User: The target is a GIY-YIG nuclease family protein from Spongiibacteraceae.

Target sequence: MTTDTRPWWVYVLLCRDGRTYTGMALNVEARYEAHLSGRGSLFTRINKPVCIVGARQFNTRTEAHREELALKKAGRYWVRRWCRTNPYTQLSSS

Starting antibody Fv, numbered sequentially along each chain: VH: QVQLQQPGAELVKPGASVKLSCKASGYTFTDYAMHWVKQRPGRGLEWIGRIFPDDGDTKYNEKFKSKATLTVDKPSSTAYMQLSSLTSEDSAVYYCARRFRASPAAMGYWGQGTTVTVSS VL: QAVVTQESALTTSPGETVTLTCRSSTGSVAEWGYANWVQEKPDHLFTGLIGGTSNRFPGVPARFSGSLIGNKAALTITGAQTEDEAIYFCALFYDVIWVFGGGTKLTVL

Predicted starting complex, target first:
Amino acid sequence: MTTDTRPWWVYVLLCRDGRTYTGMALNVEARYEAHLSGRGSLFTRINKPVCIVGARQFNTRTEAHREELALKKAGRYWVRRWCRTNPYTQLSSS
Amino acid sequence: QVQLQQPGAELVKPGASVKLSCKASGYTFTDYAMHWVKQRPGRGLEWIGRIFPDDGDTKYNEKFKSKATLTVDKPSSTAYMQLSSLTSEDSAVYYCARRFRASPAAMGYWGQGTTVTVSS
Amino acid sequence: QAVVTQESALTTSPGETVTLTCRSSTGSVAEWGYANWVQEKPDHLFTGLIGGTSNRFPGVPARFSGSLIGNKAALTITGAQTEDEAIYFCALFYDVIWVFGGGTKLTVL
């Protein structure tokens, strides 16, 4: 349970209009639930998520934040490639 | 826990319409899309489309756009697919299915399927 | 619309390793095209095997594994058993739609 104190993730959501949303979280599935219920962000409240299409854990918050910023500035093609190399493959409960 | 209940069979005449049901239980119905899949013997599986129950947003396989209509009834947690202008090519088993939470690639929960037989 | 291609049939023997493949007409499976593998046994008995390209569903035997090989998704059965005789479908997810392959009939003799 111990990493650099806290295990930050960068994650990418696919939304219903085909655009993506990039965020950071300590628990990606809990954050996804917040987005589904409209408590995650204005973007995902208006354009509800379909699923998580990429996620990657980082050793430090600073590394995660840098990657999040890079993805937010990136074009659609780069984001899709990032998700392909960092797929979200968890099949946890329900 | 998650269950998708479908009737076992429907016998219908050519040219008619049929409305297939899928009753969901064990989860919050409005949180997940319901998918529909067609299976004909020896011809594999075909994805028909999906509907989000919360607002009725639909997406269809282009092949089925003029054949299938997806709807939901939120109070009963039931998804529906209407097939119109039935022909023998519509004789098939039709499944409803739901993804695992959050995962784009995991169609984890399947109904038992409804066998539609179109005969004169 | 994408076409997903699988081998139509493969024959193997008990104890052997067999690999089924799945490719897309539109390019790399690794884009949004996460692969899902589903097994069909007689009387339309469908069992999910692999989701997210490589993750086994709960209860699926360890002999089943999923991977990417180049631009294809692959299902490998290491030490095939007679009960593995079935039809195997892959499904690829593109943006918000699913595309199934035609299925591979695996015979175990």
């Amino acid at each position: 349970m111990t990493t650099d104190t806290r295990p930050w993730w960068v994650y990418v959501l696919l939304c219903r209009d085909g655009r993506t949303y990039t965020g950071m979280a300590l628990n990606v599935e809990a954050r996804y639930e917040a987005h589904l219920s409209g408590r995650g962000s204005l973007f995902t409240r208006i354009n509800k998520p379909v699923c998580i299409v990429g996620a990657r854990q980082f050793n430090t918050r600073t590394e995660a934040h840098r990657e999040e910023l890079a993805l937010k500035k990136a074009g659609r093609y780069w984001v899709r490639r990032w998700c392909r190399t960092n797929p979200y493959t968890q099949l946890s409960s329900s | 826990q998650v269950q998708l209940q479908q009737p076992g069979a429907e016998l219908v005449k050519p040219g008619a319409s049929v409305k297939l049901s899928c009753k969901a239980s064990g989860y919050t119905f409005t949180d997940y899309a319901m998918h529909w899949v067609k299976q004909r013997p020896g011809r594999g599986l075909e994805w028909i489309g999906r509907i989000f129950p919360d607002d009725g947003d639909t997406k269809y396989n282009e092949k089925f756009k003029s054949k299938a209509t997806l709807t939901v009834d939120k109070p009963s947690s039931t998804a529906y697919m209407q097939l119109s202008s039935l022909t023998s090519e519509d004789s098939a088993v039709y499944y409803c299915a739901r993804r695992f939470r959050a995962s784009p690639a995991a169609m984890g929960y399947w109904g038992q399927g409804t066998t539609v037989t179109v005969s004169s | 619309q994408a076409v997903v291609t699988q081998e139509s049939a493969l024959t193997t023997s008990p104890g052997e390793t067999v690999t089924l493949t799945c490719r897309s007409s539109t390019g790399s499976v690794a884009e949004w095209g996460y692969a899902n593998w589903v097994q069909e046994k007689p009387d339309h008995l469908f069992t999910g095997l692999i989701g997210g390209t490589s993750n086994r569903f709960p209860g699926v035997p360890a002999r089943f594994s999923g991977s990417l090989i180049g631009n294809k998704a692959a299902l490998t059965i290491t030490g095939a058993q007679t009960e593995d005789e079935a039809i195997y479908f892959c499904a690829l997810f593109y943006d918000v739609i699913w595309v199934f392959g035609g299925g591979t009939k695996l015979t175990v003799l």

Model: All structures and effects here are computed, judged at the interface of predicted complexes rather than measured.

User: Round 1 changes heavy-chain Phe52 to Met and Phe100 to Val. What happens?

Model: Phe52 rests against target Arg16, while Phe100 grazes target Leu91 and Ser94. Computed binding holds steady. Met52 only brushes Arg16 and Val100 meets target Ser92, perhaps an even trade.

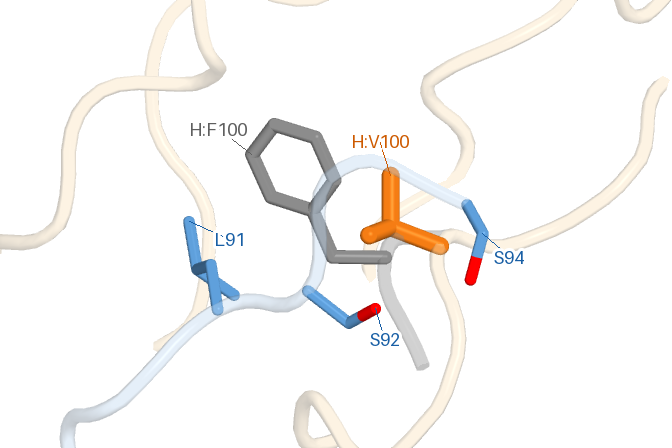
Heavy-chain Phe100 to Val near target Leu91, Ser92 and Ser94, with the old side chain gray, the new orange and the target blue. Dashes in these pictures mark polar contacts in a single prediction; the description keeps to bonds found in a majority of the models.

User: What about light-chain Tyr34 to Phe?

Model: Tyr34 hydrogen-bonds to the backbone of target Val53 and Tyr88 and contacts Val53 and Pro87. The mutation is predicted to be harmless. Phe keeps only the Val53 packing, suggesting the hydroxyl is dispensable.

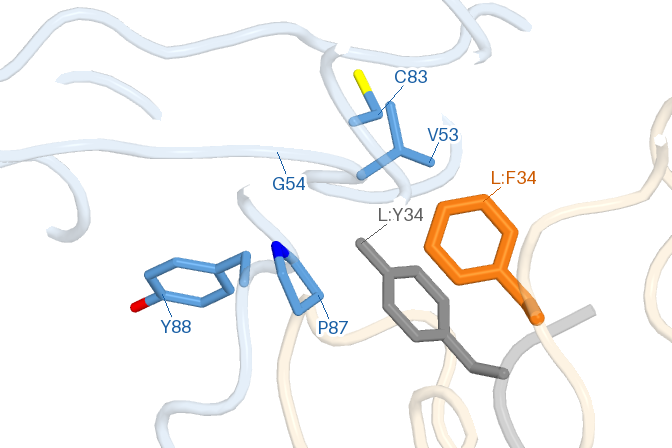
Light-chain Tyr34 to Phe near target Val53, Pro87 and Tyr88.

User: And heavy-chain Ala106 to Tyr with light-chain Gly51 to Phe?

Model: Both original residues skim target Leu91. Predicted binding is about the same. Tyr106 finds no lasting contact. Framework residue Phe51 covers target Thr89 and Leu91, but light-chain Asn55 loses contacts there, possibly cancelling the gain.

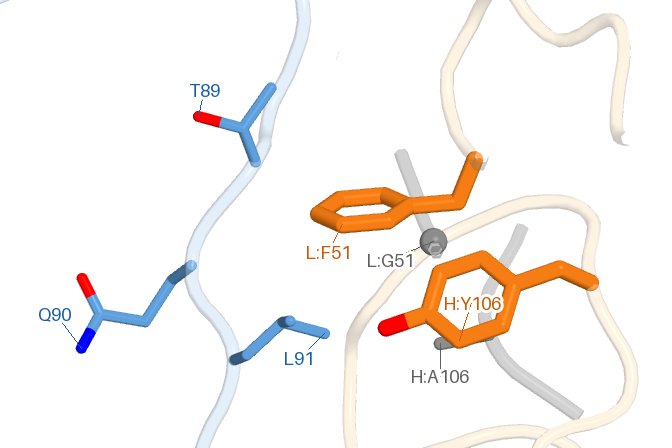
Light-chain Gly51 to Phe and heavy-chain Ala106 to Tyr near target Thr89 and Leu91.

User: Round 4 takes light-chain Asn55 to Ser and Val96 to Pro.

Model: Asn55 hydrogen-bonds to target Thr89 and lies against it and Leu91; Val96 touches target Leu14. The pair is predicted to be neutral. Ser preserves Asn's contacts. Pro96 leaves Leu14, but light-chain Asp95 takes over, which may compensate.

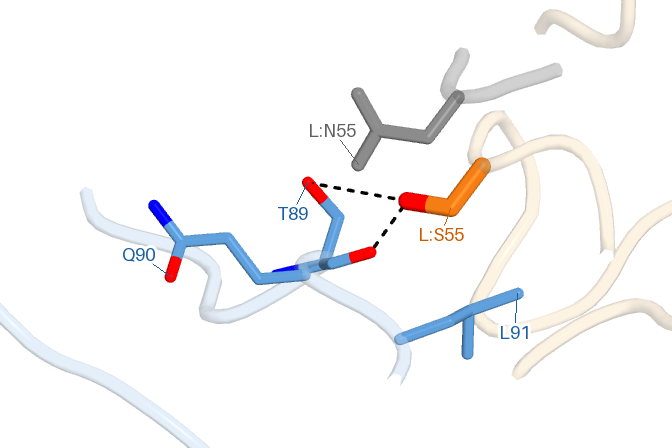
Light-chain Asn55 to Ser near target Thr89 and Leu91.

User: How does light-chain Asp95 to Tyr fare?

Model: Asp95 forms a salt bridge with target Arg80. Computed binding hardly moves. Tyr lies against Arg80 instead, so packing apparently can replace this charge pair.

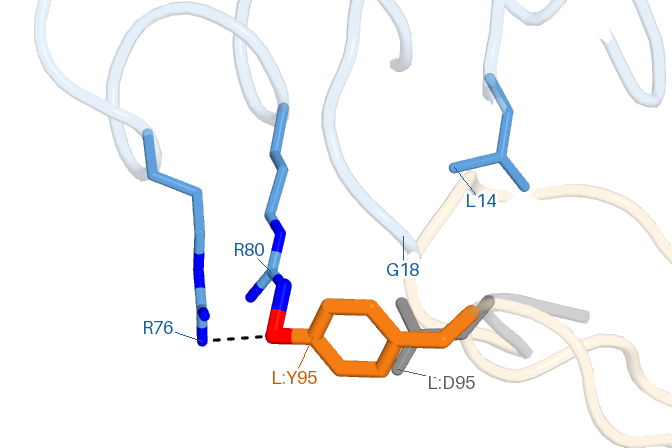
Light-chain Asp95 to Tyr near target Arg76 and Arg80.

User: What of heavy-chain Ser103 to Asp and Tyr109 to Phe?

Model: Ser103 brushes target Cys51, Gln90 and Leu91, and Tyr109 brushes target Ser94. Together they leave predicted binding level. Asp103 hydrogen-bonds to the Leu91 and Ser92 backbone and Phe109 settles against Ser94, perhaps offset by lost packing on target Cys51 and Pro87.

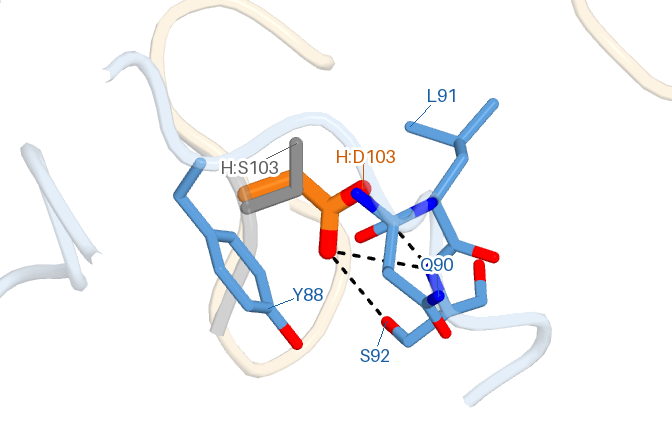
Heavy-chain Ser103 to Asp near target Leu91 and Ser92.

User: Round 7 changes heavy-chain Arg98 to Ser and Arg99 to Leu.

Model: These CDR-H3 arginines hydrogen-bond to the backbone of target Ser94 and Val50, respectively. The design is predicted to bind worse, and no reliable bound arrangement emerges. Losing these long hydrogen-bond donors may unmoor the loop, though neither mutation is isolated.

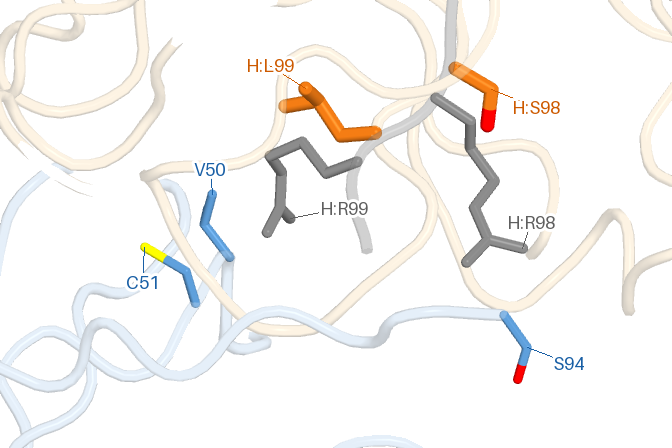
Heavy-chain Arg98 to Ser and Arg99 to Leu near target Val50 and Ser94.

User: And heavy-chain Ser103 to Met with light-chain Tyr34 to Lys?

Model: Ser103 makes only glancing contacts, while Tyr34 sits against target Val53 and Pro87. Computed binding goes down, and the antibody's placement becomes uncertain. Replacing a ring with a charge beside hydrophobic residues is a plausible cause, but this round cannot separate the mutations. The starting design remains the current lead.

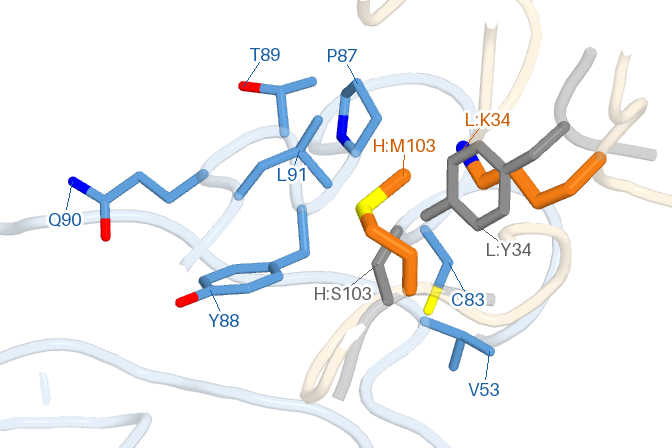
Light-chain Tyr34 to Lys and heavy-chain Ser103 to Met near target Val53, Pro87 and Leu91.

User: What does light-chain Ala30 to Glu do?

Model: Ala30 touches target Arg84 and hydrogen-bonds to it through its own backbone. The change is predicted to be harmless. Glu30 meets target Tyr77 and makes a backbone hydrogen bond to Arg80, seemingly exchanging partners without gaining a salt bridge.

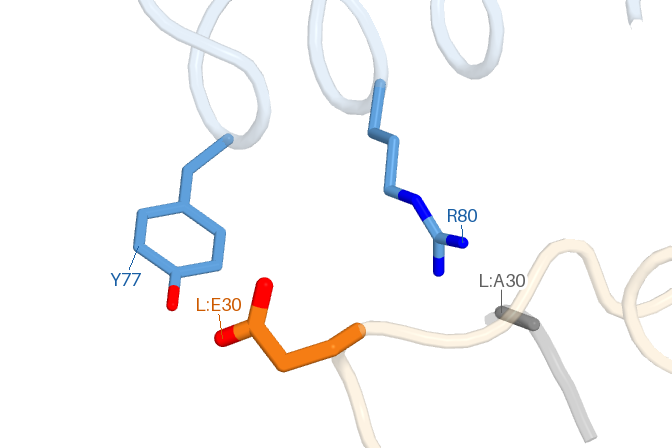
Light-chain Ala30 to Glu near target Tyr77 and Arg80, with the old binder laid onto the new pose.

User: Round 10 is heavy-chain Pro104 to Val.

Model: Pro104 rests on target Cys51. The mutant is predicted to bind more tightly and becomes the current lead. Val reaches target Tyr88 and Leu91. Heavy-chain Arg101 gives up target Glu33 and bonds to the Ser92 backbone, while heavy-chain Ala102 and Ser103 gain hydrogen bonds to target Tyr32 and Glu29. Removing proline's constraint probably lets CDR-H3 reseat.

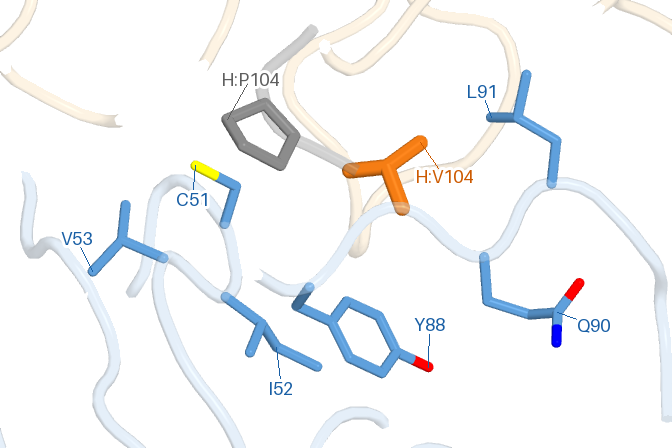
Heavy-chain Pro104 to Val near target Cys51, Tyr88 and Leu91.

User: How about heavy-chain Ala102 to Phe?

Model: Ala102's backbone hydrogen-bonds to target Tyr32. Computed binding stays near the current lead's. Phe contacts target Glu29, Tyr32, Glu33, Ile52 and Ser92, but heavy-chain Arg101 and Ser103 lose their bonds to Glu29. The ring seems to displace as much as it adds.

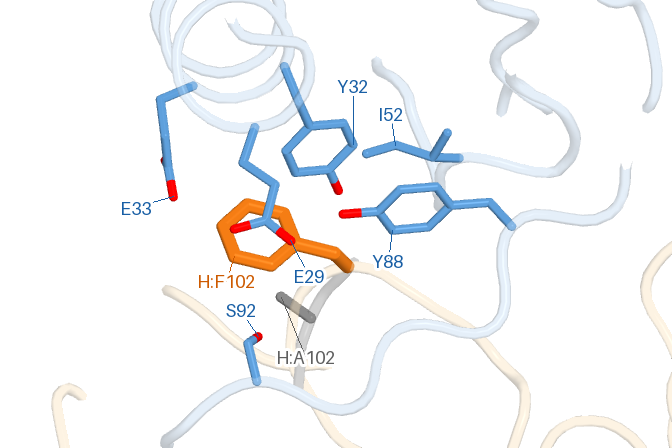
Heavy-chain Ala102 to Phe near target Glu29, Tyr32 and Ile52, with the old binder laid onto the new pose.

User: And heavy-chain Ala105 to Pro with light-chain Ser28 to Asp?

Model: Ala105 grazes target Cys51, and Ser28 has no consistent partner. Computed binding goes up, and both join Val104 in the current lead. Pro105 fits against Cys51, while Asp28 in CDR-L1 forms a salt bridge with target Arg84. Either the nonpolar fit or the charge match could be responsible.

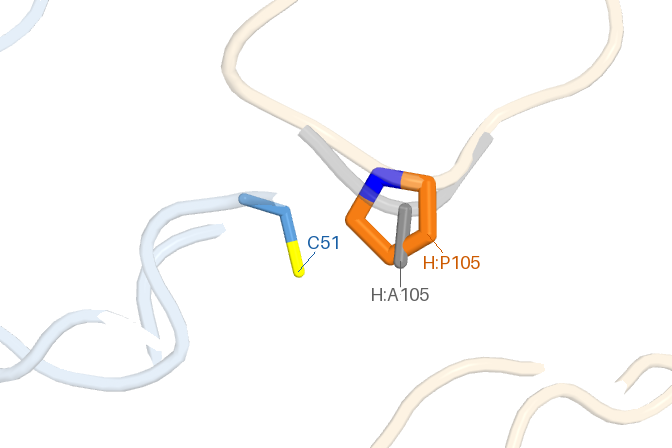
Heavy-chain Ala105 to Pro beside target Cys51.

User: Round 13 changes heavy-chain Asp55 to Ser and Ala102 to Gly.

Model: Asp55 in CDR-H2 forms a salt bridge with target Arg16, and Ala102 bonds to target Tyr32. This design is predicted to bind far more weakly. Both replacements make only faint contact, and heavy-chain Arg101 loses its salt bridge to target Glu29. The missing charge, a floppier loop or both may be to blame.

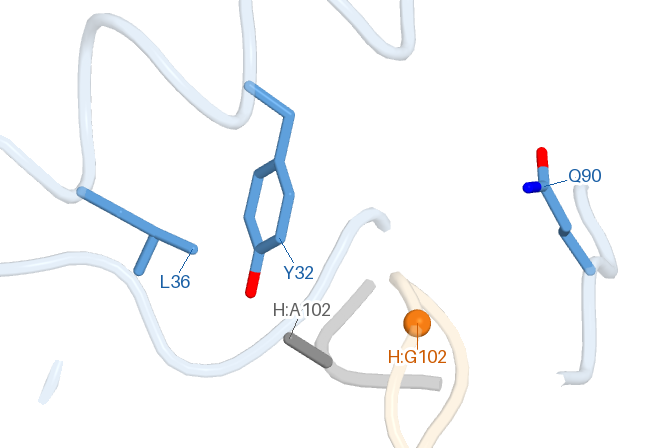
Heavy-chain Ala102 to Gly near target Tyr32 and Gln90.

User: What about light-chain Val96 to Thr?

Model: Val96 touches target Leu14. Predicted binding is essentially unchanged. Thr keeps that contact, probably because it has a similar branched shape.

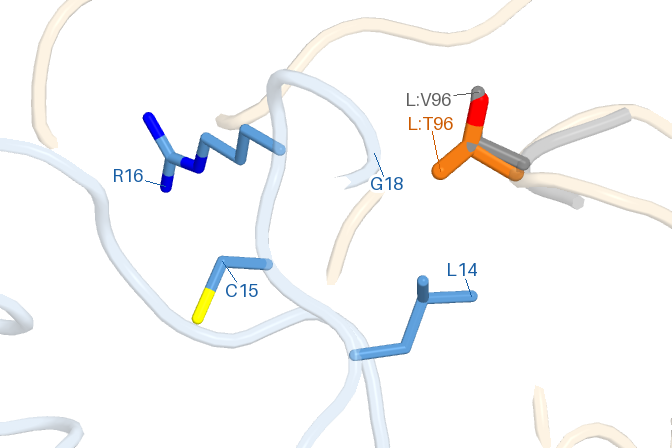
Light-chain Val96 to Thr near target Leu14.

User: And heavy-chain Ser103 to Gly?

Model: Ser103 now hydrogen-bonds to target Glu29, touches Tyr32 and Ile52, and pairs backbone to backbone with Ile52. The mutation is predicted to be harmless. Gly retains only the backbone pairing, which may matter more than Ser's side chain.

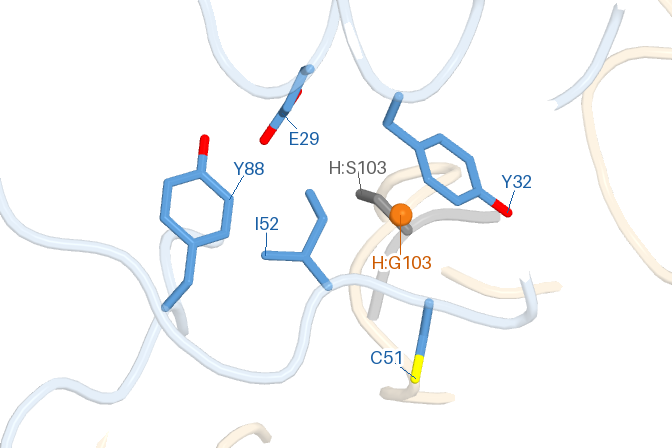
Heavy-chain Ser103 to Gly near target Glu29, Tyr32 and Ile52.

User: Round 16 takes heavy-chain Asp55 to Phe and light-chain Phe93 to Arg.

Model: Asp55 pairs with target Arg16, while Phe93 in CDR-L3 covers target Leu14 and Cys51. Computed binding goes down sharply. Phe55 meets target Lys48 instead, and Arg93 scarcely reaches Leu14 and Val50. Both rounds removing Asp55 fare badly, hinting that its salt bridge matters, though a charge on this hydrophobic patch could also hurt.

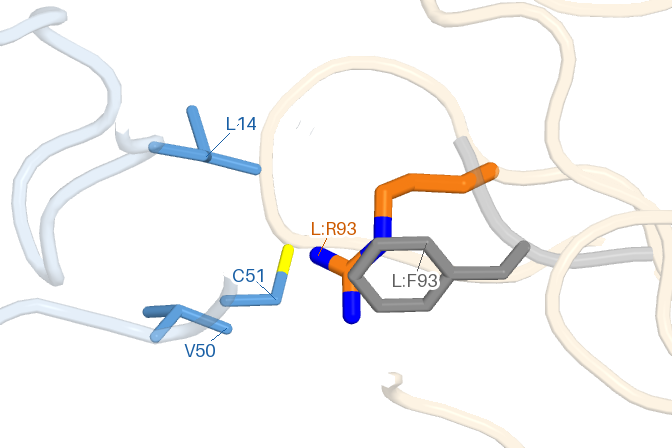
Light-chain Phe93 to Arg near target Leu14, Val50 and Cys51.

User: What about heavy-chain Asp54 to Ser with Ser103 to Met?

Model: Asp54 forms salt bridges with target Arg16 and Lys48; Ser103 sits by target Glu29, Tyr32 and Ile52. The pair is predicted to bind better and enters the current lead. Ser54 has no stable contact, while Met103 lies against Glu29, Tyr32 and Ile52 and keeps the backbone pairing. Its longer nonpolar side chain may fill this site better, though the credit cannot be divided. Met103's poorer showing in round 8 may reflect light-chain Lys34 or the earlier loop arrangement.

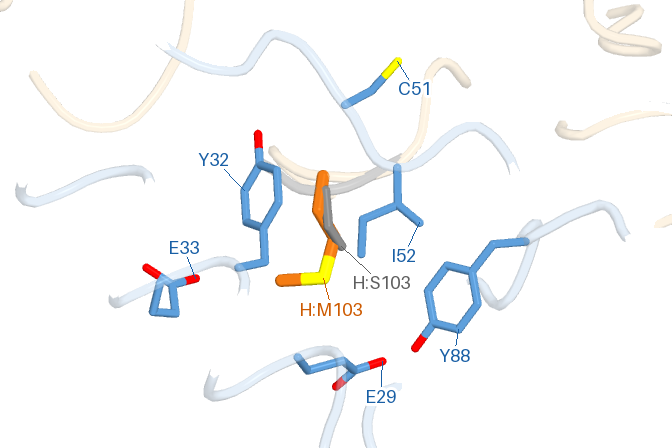
Heavy-chain Ser103 to Met near target Glu29, Tyr32 and Ile52.

User: Which design is best overall, and what does this target want?

Model: The round 17 design carries heavy-chain Asp54 to Ser, Ser103 to Met, Pro104 to Val and Ala105 to Pro, plus light-chain Ser28 to Asp. It is predicted to bind far better than the start, with moderate confidence in the modelled interface.

Its sequence: VH: QVQLQQPGAELVKPGASVKLSCKASGYTFTDYAMHWVKQRPGRGLEWIGRIFPSDGDTKYNEKFKSKATLTVDKPSSTAYMQLSSLTSEDSAVYYCARRFRAMVPAMGYWGQGTTVTVSS VL: QAVVTQESALTTSPGETVTLTCRSSTGDVAEWGYANWVQEKPDHLFTGLIGGTSNRFPGVPARFSGSLIGNKAALTITGAQTEDEAIYFCALFYDVIWVFGGGTKLTVL

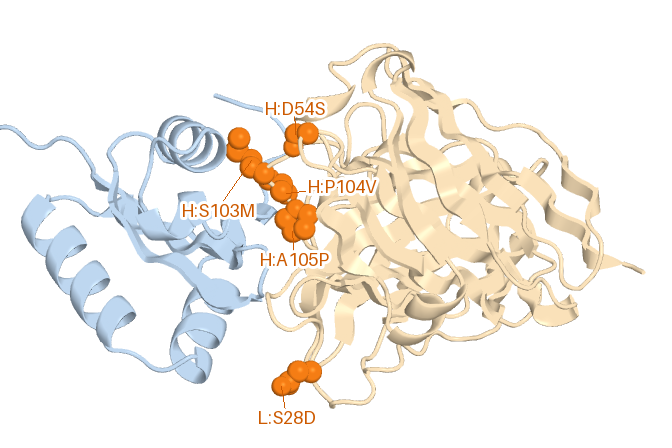
The whole final complex, with the target pale blue, the binder pale orange and side chains that differ from the start as orange spheres.

The predictions favor nonpolar side chains at heavy-chain 103 to 105, against target Tyr32, Ile52, Tyr88 and Cys51, with backbone pairing to Ile52. Beside them, heavy-chain Arg99 bonds to the target's Val50 backbone and Arg101 to Glu29. They also favor aromatics at light-chain 32, 34 and 93 over target Leu14, Cys51 and Val53, and acids facing the target's arginines: heavy-chain Asp55 and Asp57 at Arg16, and light-chain Asp28 and Glu31 at Arg76, Arg80 and Arg84.

Light-chain 30, 55, 95 and 96 look tolerant, and extra bulk alone brings no predicted gain at heavy-chain 102. The predictions argue against removing heavy-chain Asp55, replacing heavy-chain Arg98 and Arg99 together, or putting positive charges at light-chain 34 or 93, although each warning rests on paired mutations.